# Substitutions in a minibinder against a ribosomal protein eL8/eL30/eS12/Gadd45 domain-containing protein

The target was a ribosomal protein eL8/eL30/eS12/Gadd45 domain-containing protein from Pseudocrenilabrinae.

Target sequence: MTTDLSPTTSSSSLESSSTQKKMETISQTLEHVLVTAHHQNCLTVGVYESAKFLNEYPDGAVLCVLALDEEDEDDAALQIHFKLLQAFCYDNYLDILRVTGMRRLAQLLEETSNRSESRDLHCILVTILQCEALQQVARFCEESRHRYECLPHLELQDR

Starting binder sequence: MSYYLEMPPEKIKELDKIDYSMAAKVIKKYKEEGNYKMANILKKLFIKYVKVYAKIIKLIKKN

All structures and effects on binding described here were computed, not measured.

## 1. V26L/F46Y

Binder V26, in helix 2, rested against target A77, and F46, in helix 3, against target L84. The mutant ranked worse than the starting design. L26 also reached target I80, but binder A23 lost that contact and Y46 only grazed L84. Larger side chains may have crowded this hydrophobic patch.

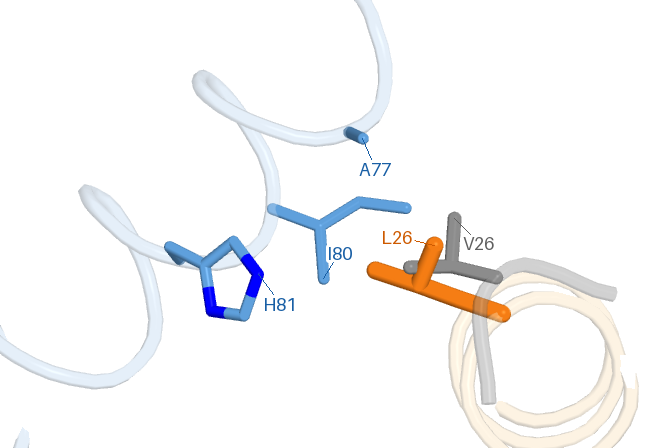
V26L beside target A77, I80 and H81, with the old side chain gray, the new one orange and target residues blue. Dashes in these pictures mark polar contacts in a single prediction; some don't hold up in repeat predictions, and the text doesn't count them.

## 2. Y3F/I18V

Loop residue Y3 lay against target Y90, Y93 and R145, hydrogen-bonding to R145 and, backbone to backbone, to Y90. Binder I18 touched target K83 and L84. The pair was predicted to strengthen binding and became the running best. F3 gave up the R145 hydrogen bond, kept the rest and added target L94, while V18 retained its partners. The site may favor a purely hydrophobic ring, though neither substitution was tested alone.

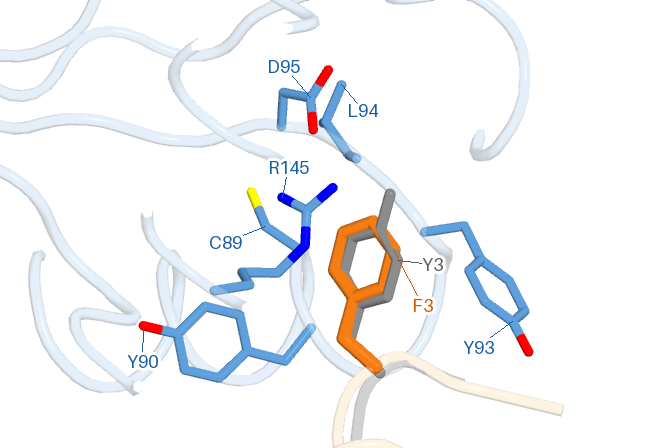
Y3F among target Y90, Y93, L94 and R145.

## 3. Y4I/E6F

In the N-terminal loop, Y4 contacted target Y90 and D91, while E6 brushed target Y93. The mutant ranked far worse. I4 kept only Y90, F6 scarcely met target Y148, and binder M7 left Y90. A new salt bridge from binder K55 to D91 apparently could not offset the looser packing.

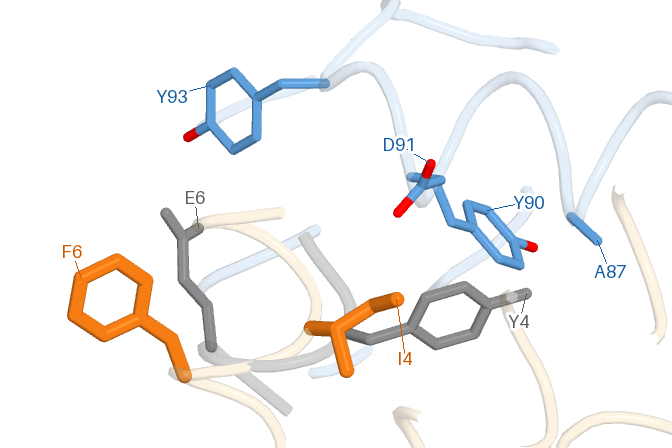
Y4I/E6F near target Y90, D91 and Y93.

## 4. M1W/K11Q

Binder M1 grazed target D91 and Y93. K11, in helix 1, leaned on target Y148 and hydrogen-bonded to its backbone. The substitutions were computed to be strongly unfavorable. No reliable pose emerged, leaving tryptophan's bulk and the loss of lysine's reach and charge as possible causes.

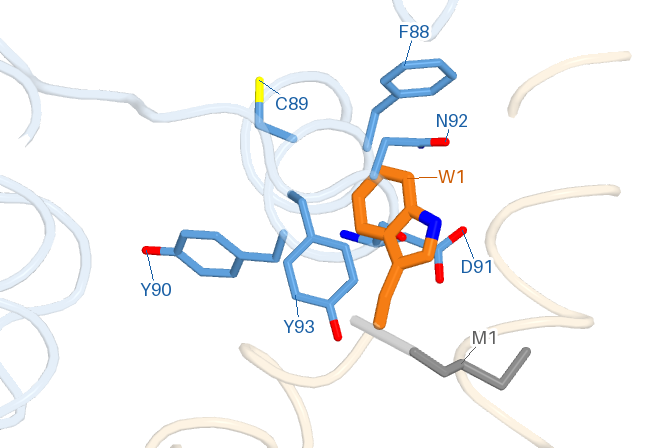
M1W overlaid on the earlier pose, near target D91 and Y93.

## 5. K17N/Y30M

Loop residue K17 had little contact with target K83, whereas Y30, in helix 2, packed against and hydrogen-bonded to target H81. This mutant ranked far worse and could not be placed confidently. Methionine lacks tyrosine's ring and hydroxyl, so losing the H81 interaction was a plausible cause.

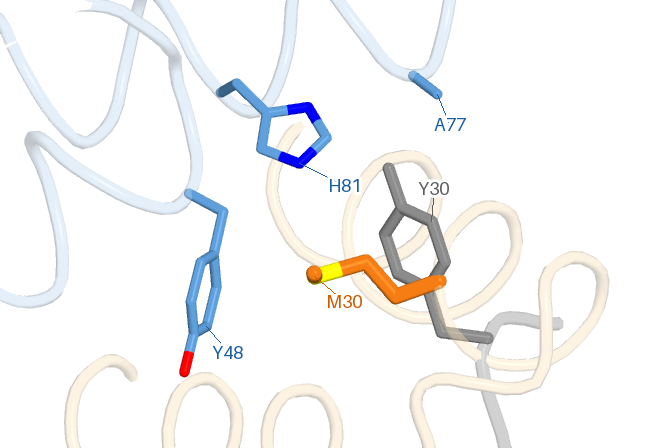
Y30M overlaid on the earlier pose, near target Y48, A77 and H81.

## 6. M1K/M7H

Binder M1 lightly touched target D91 and Y93, and loop residue M7 sat against target Y90 and C150. Binding was predicted to weaken sharply. K1 made a backbone hydrogen bond to Y93, but H7 found no steady partner, and binder F3 and Y4 each lost packing. Polar histidine probably filled methionine's hydrophobic site poorly.

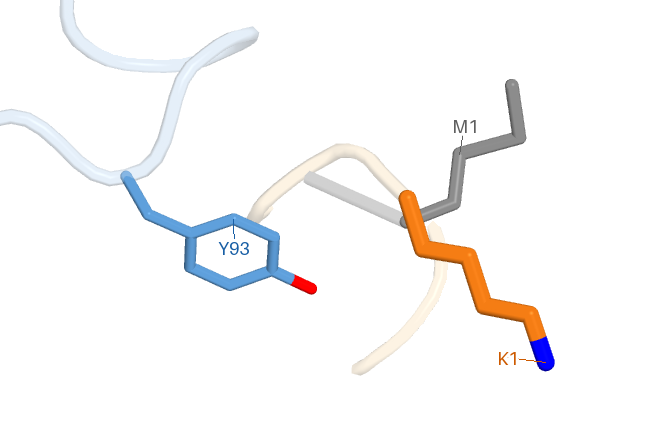
M1K beside target Y93.

## 7. L15Q/F46R

Binder L15, in a loop, touched target C150, and F46 touched target L84. The mutant ranked far worse, with no dependable pose. Both substitutions put polar groups at hydrophobic contacts, where shedding water would likely be costly.

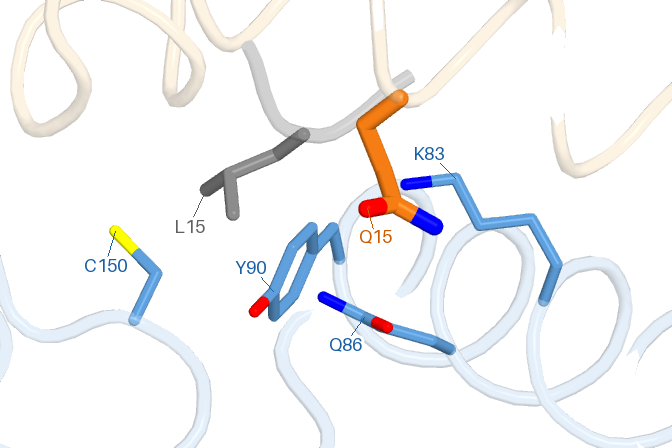
L15Q overlaid on the earlier pose, near target K83, Y90 and C150.

## 8. A23T/L45N

In helix 2, A23 contacted target I80. In helix 3, L45 lay against target A51, L84, L85 and F88. The pair was computed to be favorable and was carried forward as the running best, alongside Y3F/I18V.

T23 stayed on I80, and N45 kept L84 while hydrogen-bonding to target N55. Binder V26 gained I80, and binder M1 and E6 engaged target Y93, although some packing was lost elsewhere. An amide partner for N55 may have repaid the lost leucine contacts, but its effect was not separated from that of T23.

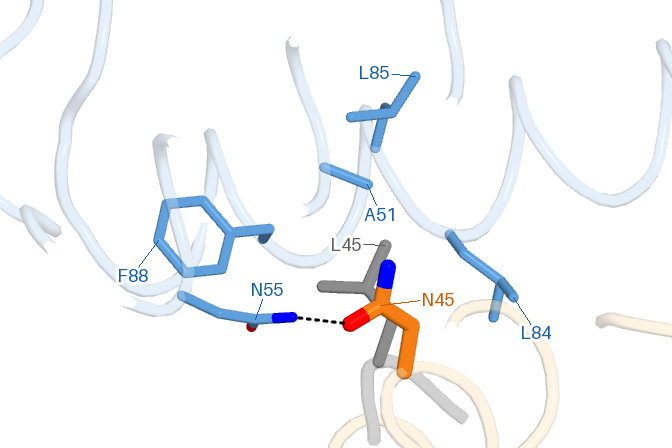
L45N among target A51, N55, L84, L85 and F88.

## 9. T23V/V26I

Binder T23 touched target I80, and V26 touched target A77 and I80. The mutant ranked far worse. Both new residues kept those partners, so local contacts did not explain the result. Farther away, binder M1 and E6 lost their hold on target Y93, and binder D16 left target K83.

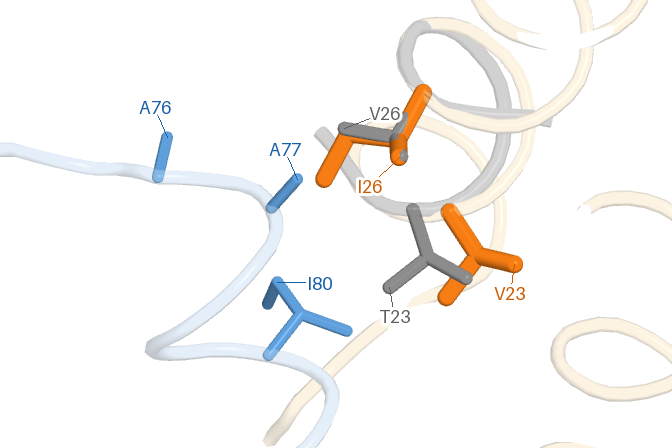
T23V/V26I facing target A76, A77 and I80.

## 10. Y4E/L42R

Binder Y4 rested on target Y90 and D91, and L42, in helix 3, on target H81. A large loss of binding was predicted, and the pose was uncertain. Glutamate may have been repelled by D91, while arginine brought a charge into a closely packed site.

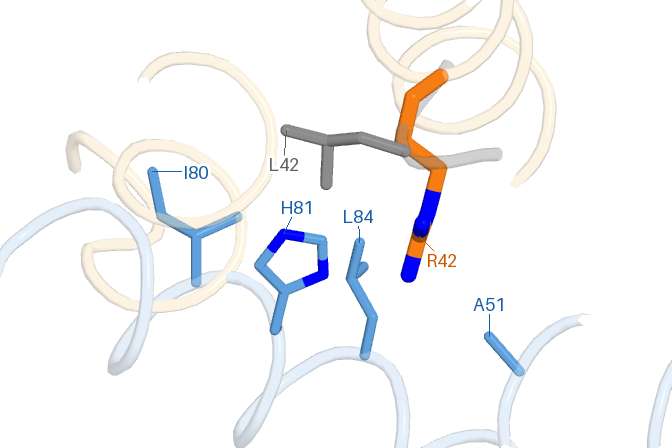
L42R overlaid on the earlier pose, near target I80, H81 and L84.

## 11. S2A/F3P

Binder S2 hydrogen-bonded to target D91. F3 contacted target Y90, Y93 and R145 and paired with the Y90 backbone. These substitutions were computed to be highly unfavorable. The pose shifted, A2 hardly touched Y93, and P3 kept only Y93. Removing the hydroxyl and aromatic ring, while constraining the backbone with proline, probably unseated the loop.

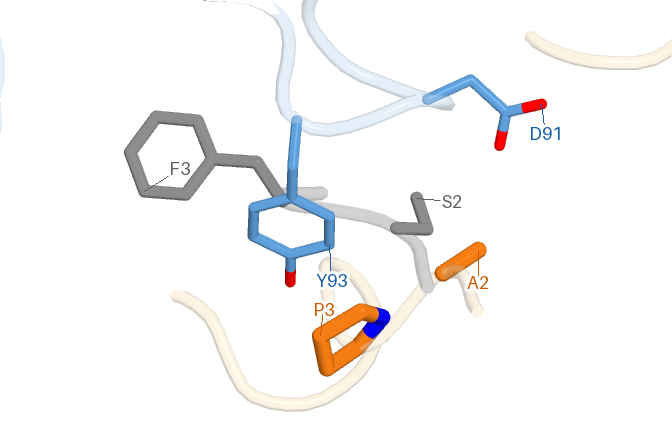
S2A/F3P near target D91 and Y93, with the old binder overlaid on the new pose.

## 12. M1P/K48N

Binder M1 shared a backbone hydrogen bond with target Y93, and K48, in helix 3, hydrogen-bonded to target N55. The mutant ranked far worse and gave no trustworthy pose. Proline may have disturbed the backbone pairing, or asparagine may have been too short to reach N55.

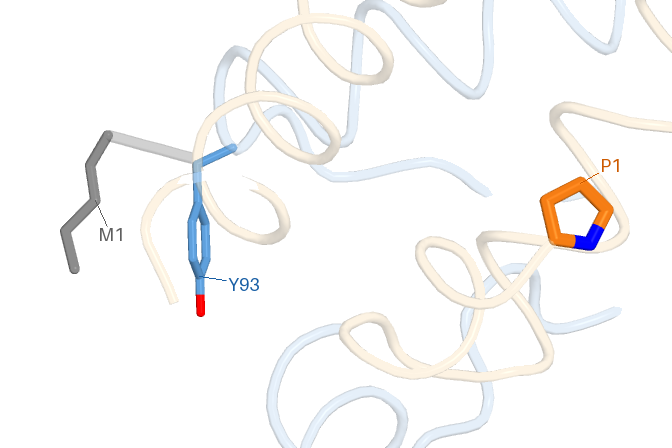
M1P overlaid on the earlier pose, beside target Y93.

## 13. F3Y/D16L

Binder F3 sat against target Y90, Y93 and R145, and loop residue D16 against target K83. Binding was predicted to weaken greatly, with no confident placement. Tyrosine had fitted position 3 in the starting design, so suspicion fell partly on losing the negative charge beside K83.

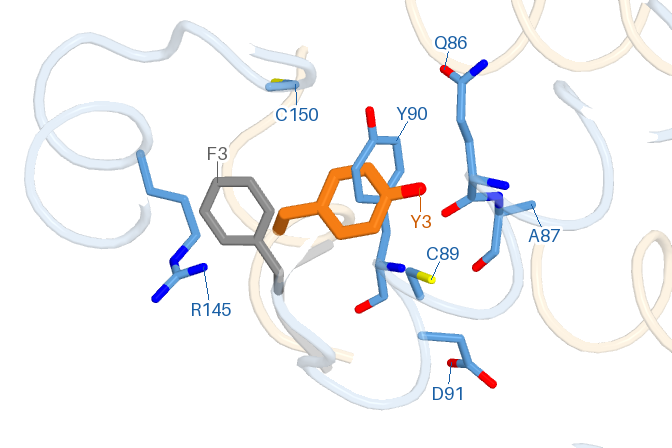
F3Y overlaid on the earlier pose, near target Y90, D91 and R145.

## 14. S2V/V26F

Binder S2 hydrogen-bonded to target D91, while V26 met target A77 and I80. The pair was computed to be strongly unfavorable, and its pose was unresolved. Valine could not supply serine's hydroxyl, and phenylalanine was possibly too large for position 26.

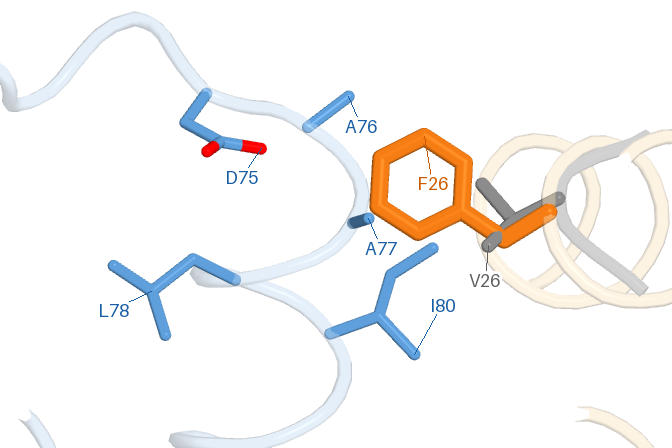
V26F overlaid on the earlier pose, near target A76, A77 and I80.

## 15. L15M/L42I

Binder L15 contacted target Y90 and C150, and L42 contacted target H81. The mutant ranked far worse. Without a reliable pose the cause was unclear, but both substitutions preserved hydrophobicity, suggesting that shape mattered at one or both sites.

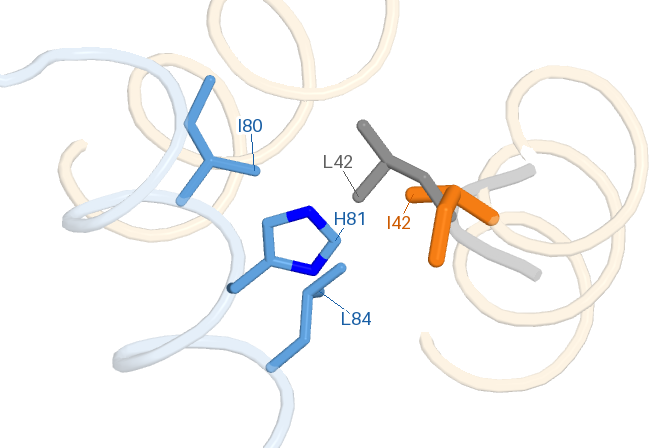
L42I overlaid on the earlier pose, near target I80, H81 and L84.

## 16. L15W/F46L

Binder L15 lay against target Y90 and C150, and F46 against target L84. This pair was predicted to weaken binding. L46 kept L84, but W15 moved to target A87. Binder K11 lost its hydrogen bond to target Y148, and binder D16 left target K83. Tryptophan may not have fitted leucine's niche.

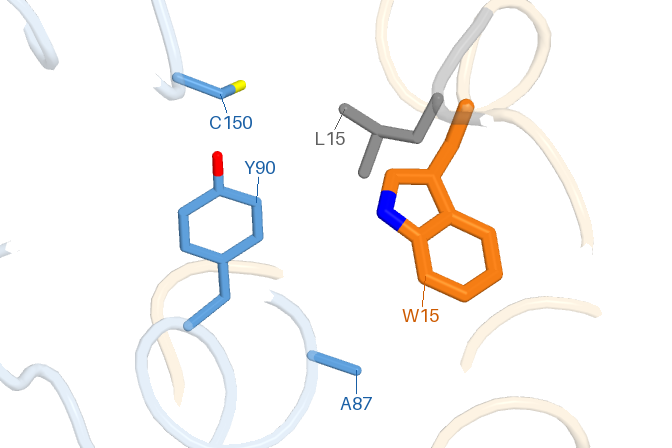
L15W among target A87, Y90 and C150.

## 17. F3V/M7W

Binder F3 contacted target Y90, Y93 and R145, while M7 touched target Y90 and C150. The mutant ranked far worse. W7 retained both partners, but V3 kept only Y93 and lost the backbone bond to Y90. Binder M1 and E6 also lost their hydrogen bonds to Y93. Valine was probably too small to anchor the loop.

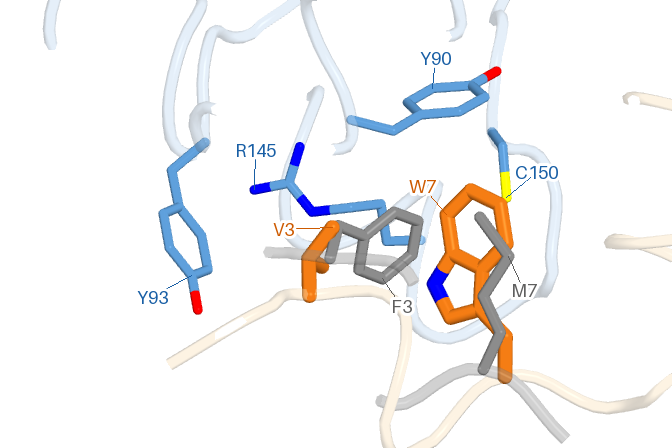
F3V/M7W near target Y90, Y93, R145 and C150.

## The final design

Mutant 8, carrying Y3F/I18V/A23T/L45N, was the overall best. It ranked far better than the start and had a confidently predicted interface.

Final binder sequence: MSFYLEMPPEKIKELDKVDYSMTAKVIKKYKEEGNYKMANILKKNFIKYVKVYAKIIKLIKKN

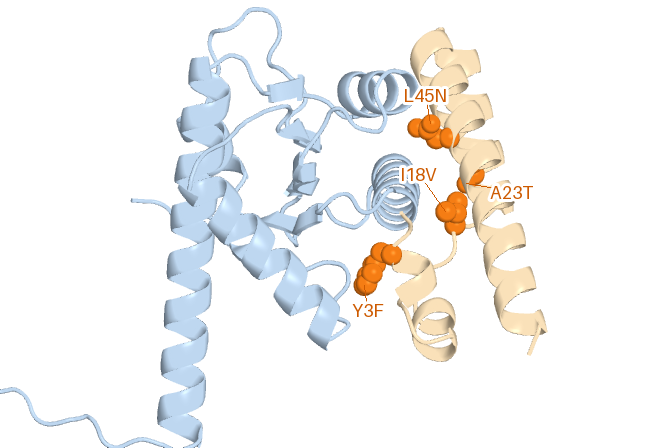
The final complex, with the target pale blue, the binder pale orange and the substituted side chains as orange spheres.

## What this target wants from a binder

The predictions favored an N-terminal loop paired with the backbone of target Y90 and Y93. The best arrangement had binder S2 bonding to target D91, aromatic F3 and Y4 against Y90, and hydrophobic M7 and L15 against Y90 and target C150. Binder K11 reached target Y148, and acidic D16 sat beside target K83.

Along the helices, the predictions favored compact T23 and V26 at target I80, and Y30 and L42 at target H81. Binder V18, F46 and Y49 covered target L84, while M38 and I41 covered target Y48. Polar binder N45 and K48 supplied hydrogen bonds to target N55.

The predictions argued against mutants that removed the ring at binder position 3 or 4, enlarged position 26, replaced L15 or L42, or put proline in the N-terminal loop. A salt bridge from binder K55 to target D91 appeared only in mutants that ranked far worse, so an added contact was no guarantee of improvement. Because every substitution came in a pair, these single-position preferences remained inferences.